The antibody Fv in this study covered a surface of a bacterial HicA family toxin, the toxic component of a toxin-antitoxin system, made up of short strands, the loops around them and one face of a helix. Its heavy variable domain (VH) lay mostly over the strands and a loop rich in serine and glycine, while its light variable domain (VL) reached across the helix. All structures and binding outcomes here were computed, and none was measured.

Target sequence: MSKWDKLLEKIGSLSKDMRFDELRKVLESYGYRMSQPKGGSSHCTFRKEGCRPVTIPKHEPIKKVYVEMVKEVIESEVDTDDAE

Starting design: VH: EVQLQESGPSLVKPSQTLSLTCSVTGDSITNGIWSWIRKFPGNKLEYMGYIDSSGITYYHPSLKSRISITRDTSKNQHYLQLSSVTTEDTATYYCANLYDNYWGEGTLVTVSA VL: DIVLTQSPATLSVTPGDSVSLSCRASQSVLSLLHWYQQKSHESPRLLIKYADELESGIPSRFSGSGSGTDFTLSINSVETEDFGMYFCQQSYQLPYTFGGGTKLEIK

Here is the predicted structure of the unmutated complex.
């Protein structure tokens, strides 16, 4: 099972062990770009043209609700296309 | 302890630019997402926008043509500018960090001829 | 924009009564729903975060419940300092939005 497949499985199961960097990688793979912070921020915003921004905390463990939010983003992208 | 204080004119004439300052002590403004929120007469709250730790902004779509949020990291201040105001912009203006639960005291700005 | 509808608009109660305030979202906000109290001439005060987590320093007579579209703020045995406005706020989707508020007033 690839690292990518394992990451998607963690999101699908709403894992309590989700790290910020894992959510970042998923959002970036779907075309979101993180605001490039120069200081320590408690939250980061991810942007994609034509989509609403997504703001996620950096503090770990990541609350389940934010894993749910990213899961919804993934599911909406599957409905529109699979170009990766 | 983190404290936020709004300052600026309390009376602005129609068609002018409303300009407010949020002064932050106890934390660096590069360490958060800093928002402006206003409360209209009648208790309606409106989220106006933010400036994040990298200086990137978000603006409420209804305000996008008139709003600017900027910062001066050396003064640890962020600013709201709202151009072409009308009496409908009369409100109490708050600066806030909703993610870390910091609110300023609020400042009433009246737009009147 | 996500509309948050609070009901009732006004609750008139006697100290010691227990009350529940409703907030309904026009679409799911998951559990990214927060409750604020605002008294006259004061800034909003966070009471409940993430639908059901009590903010540090807030009395335990306050509690929250719900997820998705239906949320409730409960105050067990209202005290005189609890009178004021109560707002729900969603942080699921920008622009963040607030409910229209519930005024809790003395009967």
């Amino acid at each position: 099972m690839s690292k990518w497949d394992k990451l998607l499985e963690k999101i699908g199961s709403l894992s309590k062990d989700m790290r910020f960097d894992e959510l970042r990688k998923v959002l970036e793979s779907y075309g979101y770009r993180m605001s490039q912070p120069k200081g320590g921020s408690s939250h980061c915003t991810f942007r994609k043209e034509g989509c609403r921004p997504v703001t996620i905390p950096k503090h770990e463990p990541i609350k389940k609700v934010y894993v749910e939010m990213v899961k919804e983003v993934i599911e909406s992208e599957v409905d529109t296309d699979d170009a990766e | 302890e983190v404290q936020l204080q709004e300052s600026g004119p309390s009376l602005v004439k129609p068609s002018q630019t409303l300009s407010l300052t949020c002064s932050v002590t106890g934390d660096s403004i590069t360490n958060g997402i800093w928002s402006w929120i206003r409360k209209f007469p009648g208790n309606k709250l409106e989220y106006m926008g933010y400036i994040d730790s990298s200086g990137i902004t978000y603006y409420h779509p209804s305000l996008k043509s008139r709003i600017s949020i900027t910062r001066d990291t050396s003064k640890n201040q962020h600013y709201l500018q709202l151009s072409s105001v009308t009496t409908e912009d009369t409100a109490t203006y708050y600066c806030a960090n909703l993610y870390d639960n910091y609110w300023g005291e609020g400042t009433l700005v009246t737009v009147s001829a | 924009d996500i509309v948050l509808t609070q009901s009732p608009a006004t609750l008139s109660v006697t100290p010691g009564d227990s009350v529940s305030l409703s907030c309904r979202a026009s679409q799911s906000v998951l559990s990214l729903l927060h409750w604020y109290q605002q008294k006259s001439h004061e800034s909003p005060r966070l009471l409940i975060k993430y639908a059901d987590e009590l903010e540090s320093g807030i009395p335990s007579r306050f509690s929250g419940s719900g997820s998705g579209t239906d949320f409730t703020l409960s105050i067990n045995s209202v005290e005189t300092e609890d009178f004021g406005m109560y707002f729900c706020q969603q942080s699921y989707q920008l622009p963040y939005t607030f409910g229209g508020g519930t005024k809790l007033e003395i009967k």

Numbering runs sequentially along each chain, without a standard antibody scheme. Binder residues carry the label VH or VL, and unlabelled residues belong to the target. Each variant was made from, and compared with, the working design, meaning the best one up to that point.

## Variant 1: VH 30 and VL 30

With VH Thr30 changed to Arg and VL Leu30 to Tyr, the Fv was expected to be a much weaker binder. VH Thr30 had made no consistent contact, but VL Leu30 had rested on the helix against Val65, Glu68, Met69 and Glu72. The variant could not be placed reliably on the target. A rigid aromatic ring may fit that site poorly, although the arginine could also have contributed. The starting sequence remained the working design.

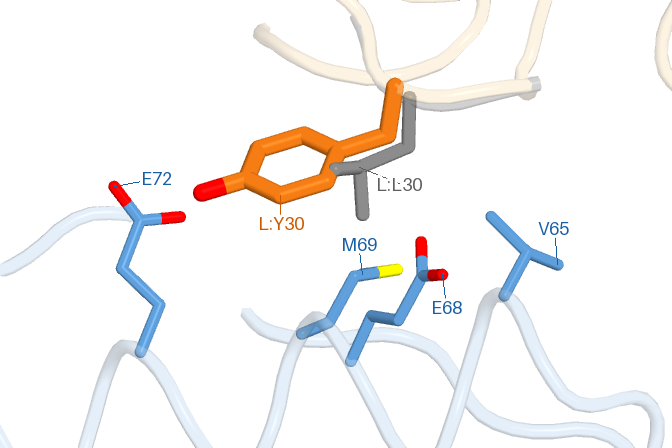
VL Leu30 to Tyr beside Val65, Glu68, Met69 and Glu72, with the old side chain in gray, the new one in orange and target residues in blue. Each close-up shows one of several predicted models, with close polar atoms joined by dashes; some don't hold up in repeat predictions, and the text doesn't count them.

## Variant 2: VH 31 and VL 94

Mutating VH Asn31 to Gln and VL Leu94 to Glu left the expected binding about the same. The longer amide stayed against Gly40 but lost the hydrogen bond to its backbone. VL Glu94 still lay on Pro53, without the earlier backbone hydrogen bond to Arg52, and VL Tyr92 no longer nestled against Glu72. These contacts may have been dispensable. Neither mutation was kept.

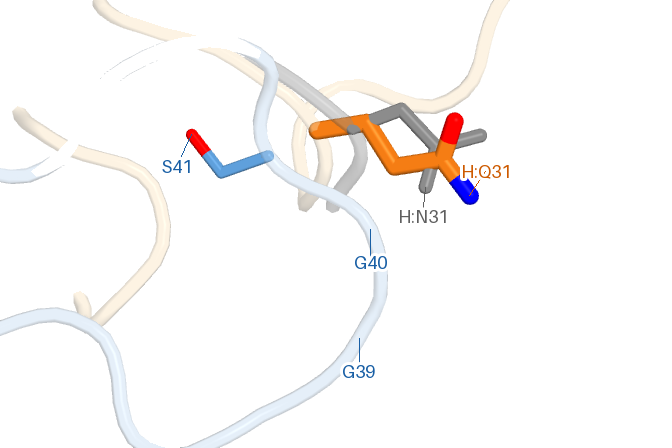
VH Asn31 to Gln near Gly39, Gly40 and Ser41.

## Variant 3: VH 50

VH Tyr50 to Lys, in CDR-H2, was expected to give a weaker binder. The tyrosine had hydrogen-bonded to Arg47. The Fv now adopted a different pose, in which the lysine formed a salt bridge with Glu75. A positive charge plausibly made a poor neighbour for Arg47, and the new salt bridge did not compensate. The tyrosine was retained.

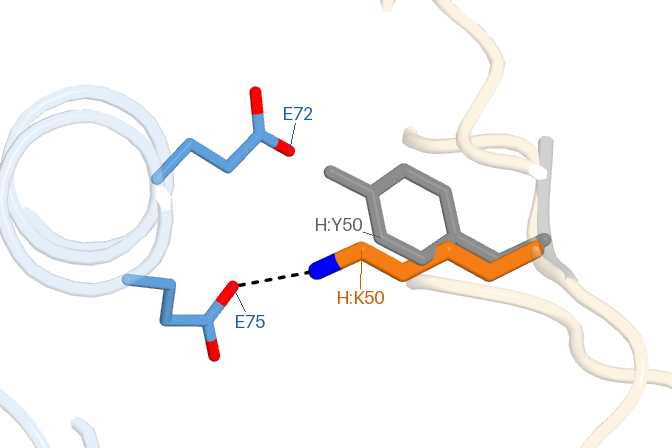
VH Tyr50 to Lys near Glu72 and Glu75, with the old binder laid onto the new pose.

## Variant 4: VH 32 and VH 52

Together, VH Gly32 to Thr and VH Asp52 to Glu made for what was expected to be a stronger binder. The glycine had only grazed Ser41, whereas the threonine hydrogen-bonded to Ser42. The glutamate preserved the aspartate's hydrogen bond to Ser35 and salt bridge with Arg47, and also leaned on Gln36.

Nearby, VH Asn31 exchanged its packing against Gly40 for a backbone-to-backbone hydrogen bond with Ser41. VL Leu32 gained contact with Met69, while VH Ile56 left Arg47. A closer polar fit to the serine loop and a longer acid were both plausible causes. The pair entered the working design.

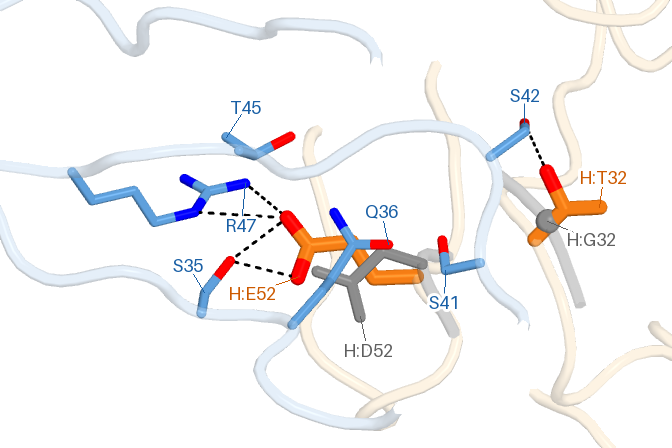
VH Asp52 to Glu and VH Gly32 to Thr among Ser35, Gln36, Ser41, Ser42, Thr45 and Arg47.

## Variant 5: VL 50 and VL 92

The variant carrying VL Tyr50 to Leu and VL Tyr92 to Glu was expected to be a weaker binder. VL Tyr50 had covered Lys63, Val65 and Tyr66 and hydrogen-bonded to Tyr66, but leucine reached only Lys63. VL Tyr92 had both lain against and hydrogen-bonded to Glu72, and its replacement put a negative charge beside that acid. Lost coverage and repulsion could each explain the result. Both tyrosines stayed.

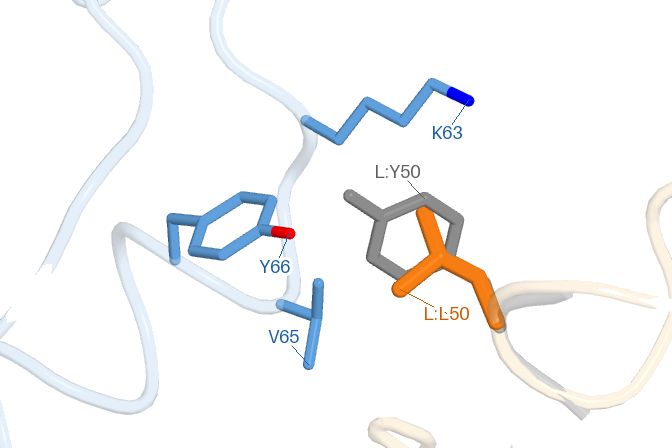
VL Tyr50 to Leu beside Lys63, Val65 and Tyr66.

## Variant 6: VH 31 and VH 52

VH Asn31 to Ser, combined with the reversal of VH Glu52 to Asp, was expected to weaken binding. The serine kept the backbone pairing with Ser41 and added further hydrogen bonding to that residue. The aspartate held Ser35 and Arg47 but lost Gln36, while neighbouring CDR-H2 residues picked up contacts with Gln36, Pro37 and Arg47. The contacts did not readily explain the decline. It agreed with variant 4 in favoring glutamate, though neither variant tested that position alone. The working design was unchanged.

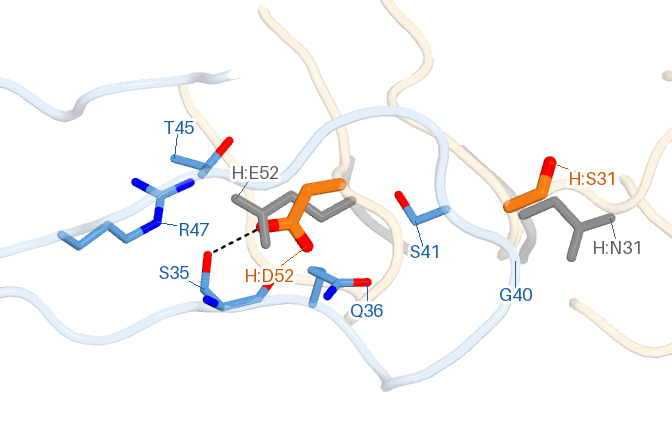
VH Glu52 to Asp and VH Asn31 to Ser near Ser35, Gln36, Gly40, Ser41, Thr45 and Arg47.

## Variant 7: VH 33 and VH 53

Changing VH Ile33 to Val and VH Ser53 to Arg produced what was expected to be a far weaker binder. The isoleucine, which lay against Gln36 in the working design, gave way to a smaller side chain that only brushed Ser41. The serine had lightly touched Gln36 and Ser41, and the arginine found no lasting partner. Hydrogen bonds from VH Asn31 to Ser41, VH Ser54 to Ser35 and VH Asp100 to Ser42 also disappeared, suggesting that the hold on the whole loop had loosened. Both mutations were dropped.

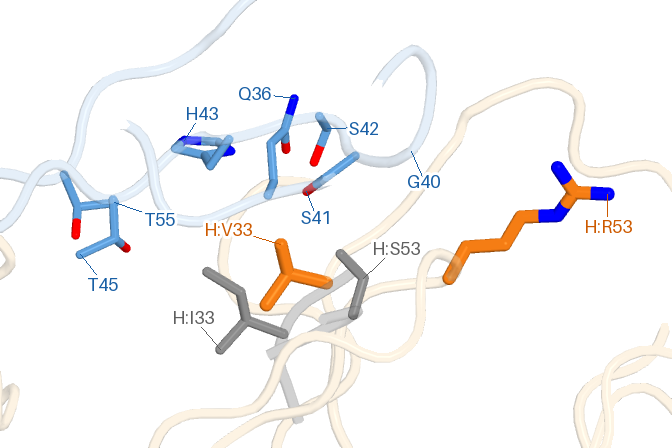
VH Ile33 to Val and VH Ser53 to Arg near Gln36, Gly40, Ser41, Ser42, His43, Thr45 and Thr55.

## Variant 8: VH 57 and VL 30

VH Thr57 to Trp with VL Leu30 to Tyr was expected to bind much more weakly. The threonine had only skirted Arg47, while the leucine had occupied its site on the helix. No dependable binding arrangement emerged, and the variant was set aside. The same result had accompanied VL Tyr30 in variant 1, which made it the likelier cause, although it was never tested alone.

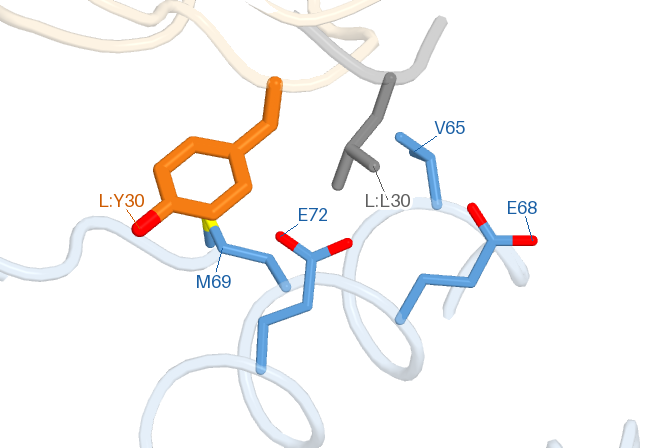
VL Leu30 to Tyr against Val65, Glu68, Met69 and Glu72.

## Variant 9: VL 32 and VL 93

With VL Leu32 mutated to Tyr and VL Gln93 to Ser, a much weaker binder was expected. The leucine had sat on Val65, Tyr66 and Met69. The tyrosine kept the latter two and extended to Thr55, hydrogen-bonding to its backbone, but the pose shifted. VL Leu30 lost Val65 and VL Tyr50 lost Lys63, which suggested that the ring was too large for the original fit. The short serine also gave up the glutamine's hydrogen bond and close packing with Arg52. Neither mutation was carried forward.

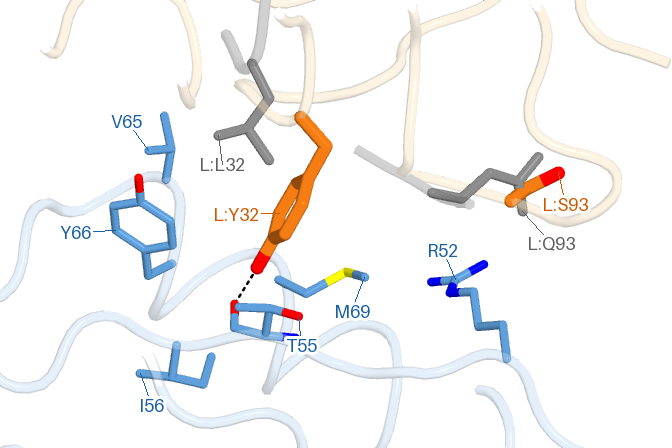
VL Leu32 to Tyr and VL Gln93 to Ser near Arg52, Thr55, Ile56, Val65, Tyr66 and Met69.

## Variant 10: VH 57 and VL 32

The pairing of VH Thr57 to Gln and VL Leu32 to Lys was expected to make a far weaker binder, and its position on the target was uncertain. The threonine had been marginal to the interface, whereas the leucine had covered the largely nonpolar patch of Val65, Tyr66 and Met69. Burying a charge there would probably be costly, but a contribution from the glutamine could not be excluded. The working design stood.

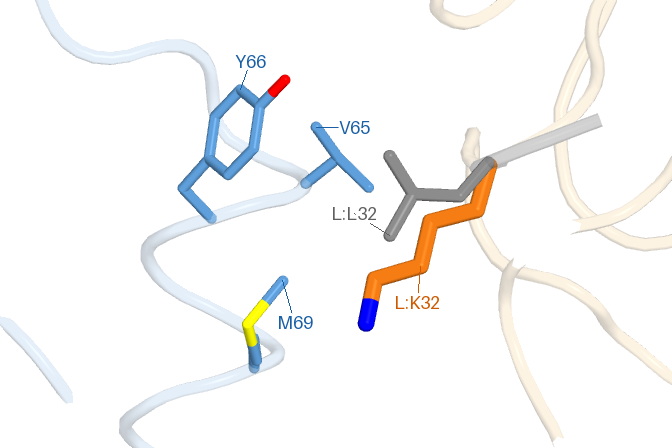
VL Leu32 to Lys beside Val65, Tyr66 and Met69.

## Variant 11: VH 50 and VL 92

VH Tyr50 to Trp and VL Tyr92 to Ser gave an Fv expected to be a much weaker binder. The hydrogen bonds to Arg47 and Glu72 were lost, and in a different pose the tryptophan lay on Pro53 while the serine just reached Arg52. Along with variants 3 and 5, this suggested that these sites suited tyrosine's combination of a ring and a hydroxyl at its tip. Both mutations were discarded.

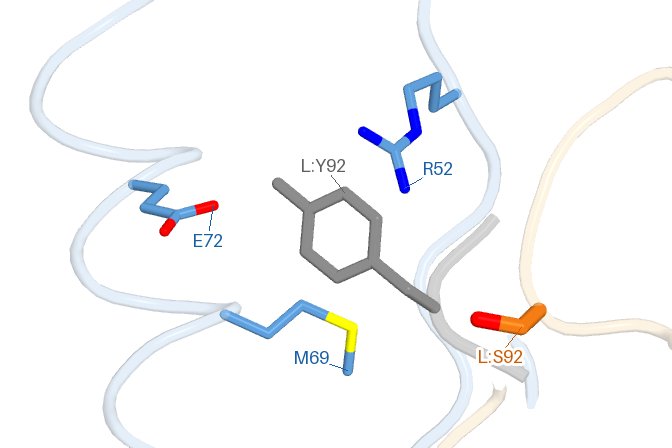
VL Tyr92 to Ser near Arg52, Met69 and Glu72.

## Variant 12: VH 29 and VH 33

The combination of VH Ile29 to Val and VH Ile33 to Tyr was expected to yield a stronger binder. Neither residue at VH 29 engaged the target consistently. At VH 33, isoleucine's contact with Gln36 was replaced by a ring lying against His43 and hydrogen bonding to both the backbone and side chain of Thr45. This fit to the strand was the likelier source of the gain, though an indirect effect of the valine remained possible. The gain came despite VH Glu52 losing Gln36 and VH Ser54 losing its bond to Ser35. Both mutations joined the working design.

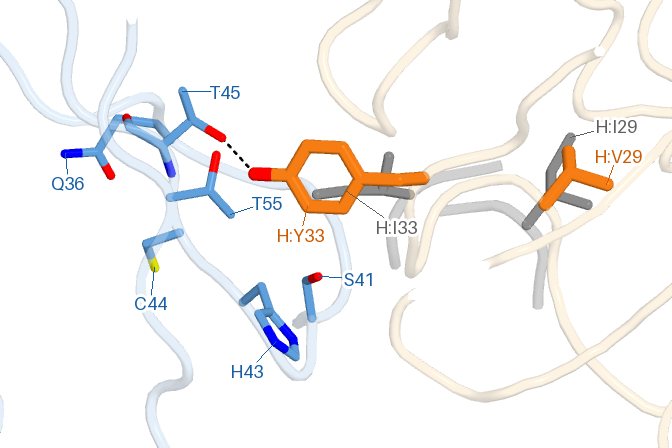
VH Ile33 to Tyr and VH Ile29 to Val near Gln36, Ser41, His43, Cys44, Thr45 and Thr55.

## Variant 13: VH 32

On its own, VH Thr32 to Asn was expected to make the Fv a stronger binder. By this stage the threonine made only glancing contact with Ser41. The asparagine settled against that serine and hydrogen-bonded to it, and VH Ile56 regained contact with Arg47. The amide's longer reach probably suited the loop better than glycine or threonine had. This variant became the working design.

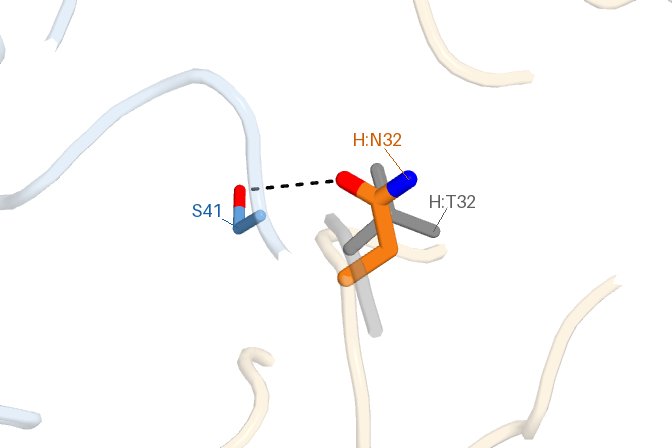
VH Thr32 to Asn beside Ser41.

## Variant 14: VL 32

The single mutation VL Leu32 to Glu was expected to give a much weaker binder. Leucine had been seated on Val65 and Tyr66, and with glutamate no credible complex was obtained. A carboxylate probably suited this nonpolar patch poorly, especially with Glu68 and Glu72 on the same helix. Given the earlier lysine and tyrosine variants, the site appeared to favor a medium-sized aliphatic side chain. Leucine was kept.

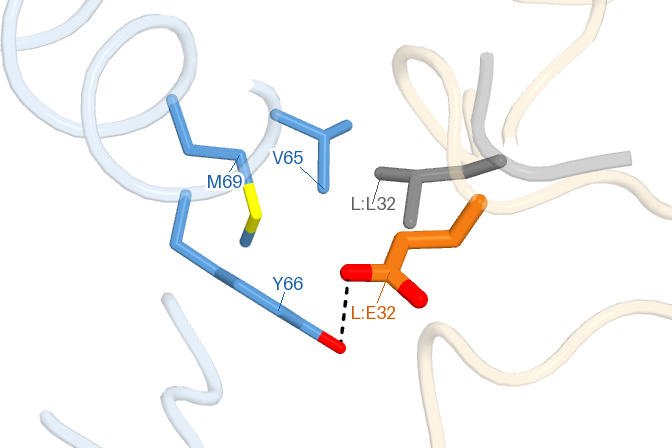
VL Leu32 to Glu beside Val65, Tyr66 and Met69.

## Variant 15: VL 31

After VL Ser31 to Met, the Fv was expected to be neither a stronger nor a weaker binder. Both side chains only skimmed Val65, so the added hydrophobic bulk apparently found little to cover. The mutation was not adopted.

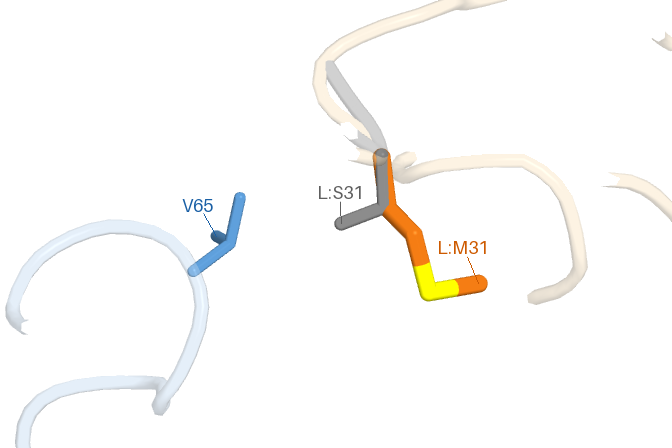
VL Ser31 to Met beside Val65.

## The final design

The best design was variant 13, which was expected to be a much stronger binder than the start and had a confidently modelled interface. It carried VH Ile29 to Val, VH Gly32 to Asn, VH Ile33 to Tyr and VH Asp52 to Glu, with VL unchanged.

Final design: VH: EVQLQESGPSLVKPSQTLSLTCSVTGDSVTNNYWSWIRKFPGNKLEYMGYIESSGITYYHPSLKSRISITRDTSKNQHYLQLSSVTTEDTATYYCANLYDNYWGEGTLVTVSA VL: DIVLTQSPATLSVTPGDSVSLSCRASQSVLSLLHWYQQKSHESPRLLIKYADELESGIPSRFSGSGSGTDFTLSINSVETEDFGMYFCQQSYQLPYTFGGGTKLEIK

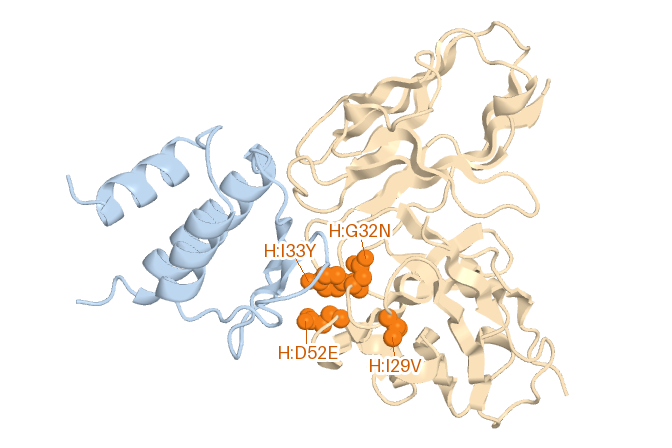
The whole final complex, with the target in pale blue, the binder in pale orange and the side chains that differ from the start as orange spheres.

On the loop and strands, the predictions favored polar side chains long enough to reach their partners: VH Asn32 for Ser41, VH Tyr33 for His43 and Thr45, VH Glu52 for Ser35 and Arg47, and VH Tyr50 for Arg47. VH Tyr99 against His43 and Thr55, VH Asp100 at Ser42 and VL Glu53 at Lys63 also belonged to the final interface but were never varied.

On and around the helix, the predictions favored leucines at VL 30 and VL 32, flanked by VL Tyr50 at Tyr66 and VL Tyr92 at Glu72, with VL Gln93 reaching Arg52. They argued against charge at VL 32 and lysine at VH 50, both tested directly. From paired mutations, they also cautioned against aromatic rings in place of those leucines, an acid facing Glu72, tryptophan at VH 50, and a smaller VH 33 combined with arginine at VH 53.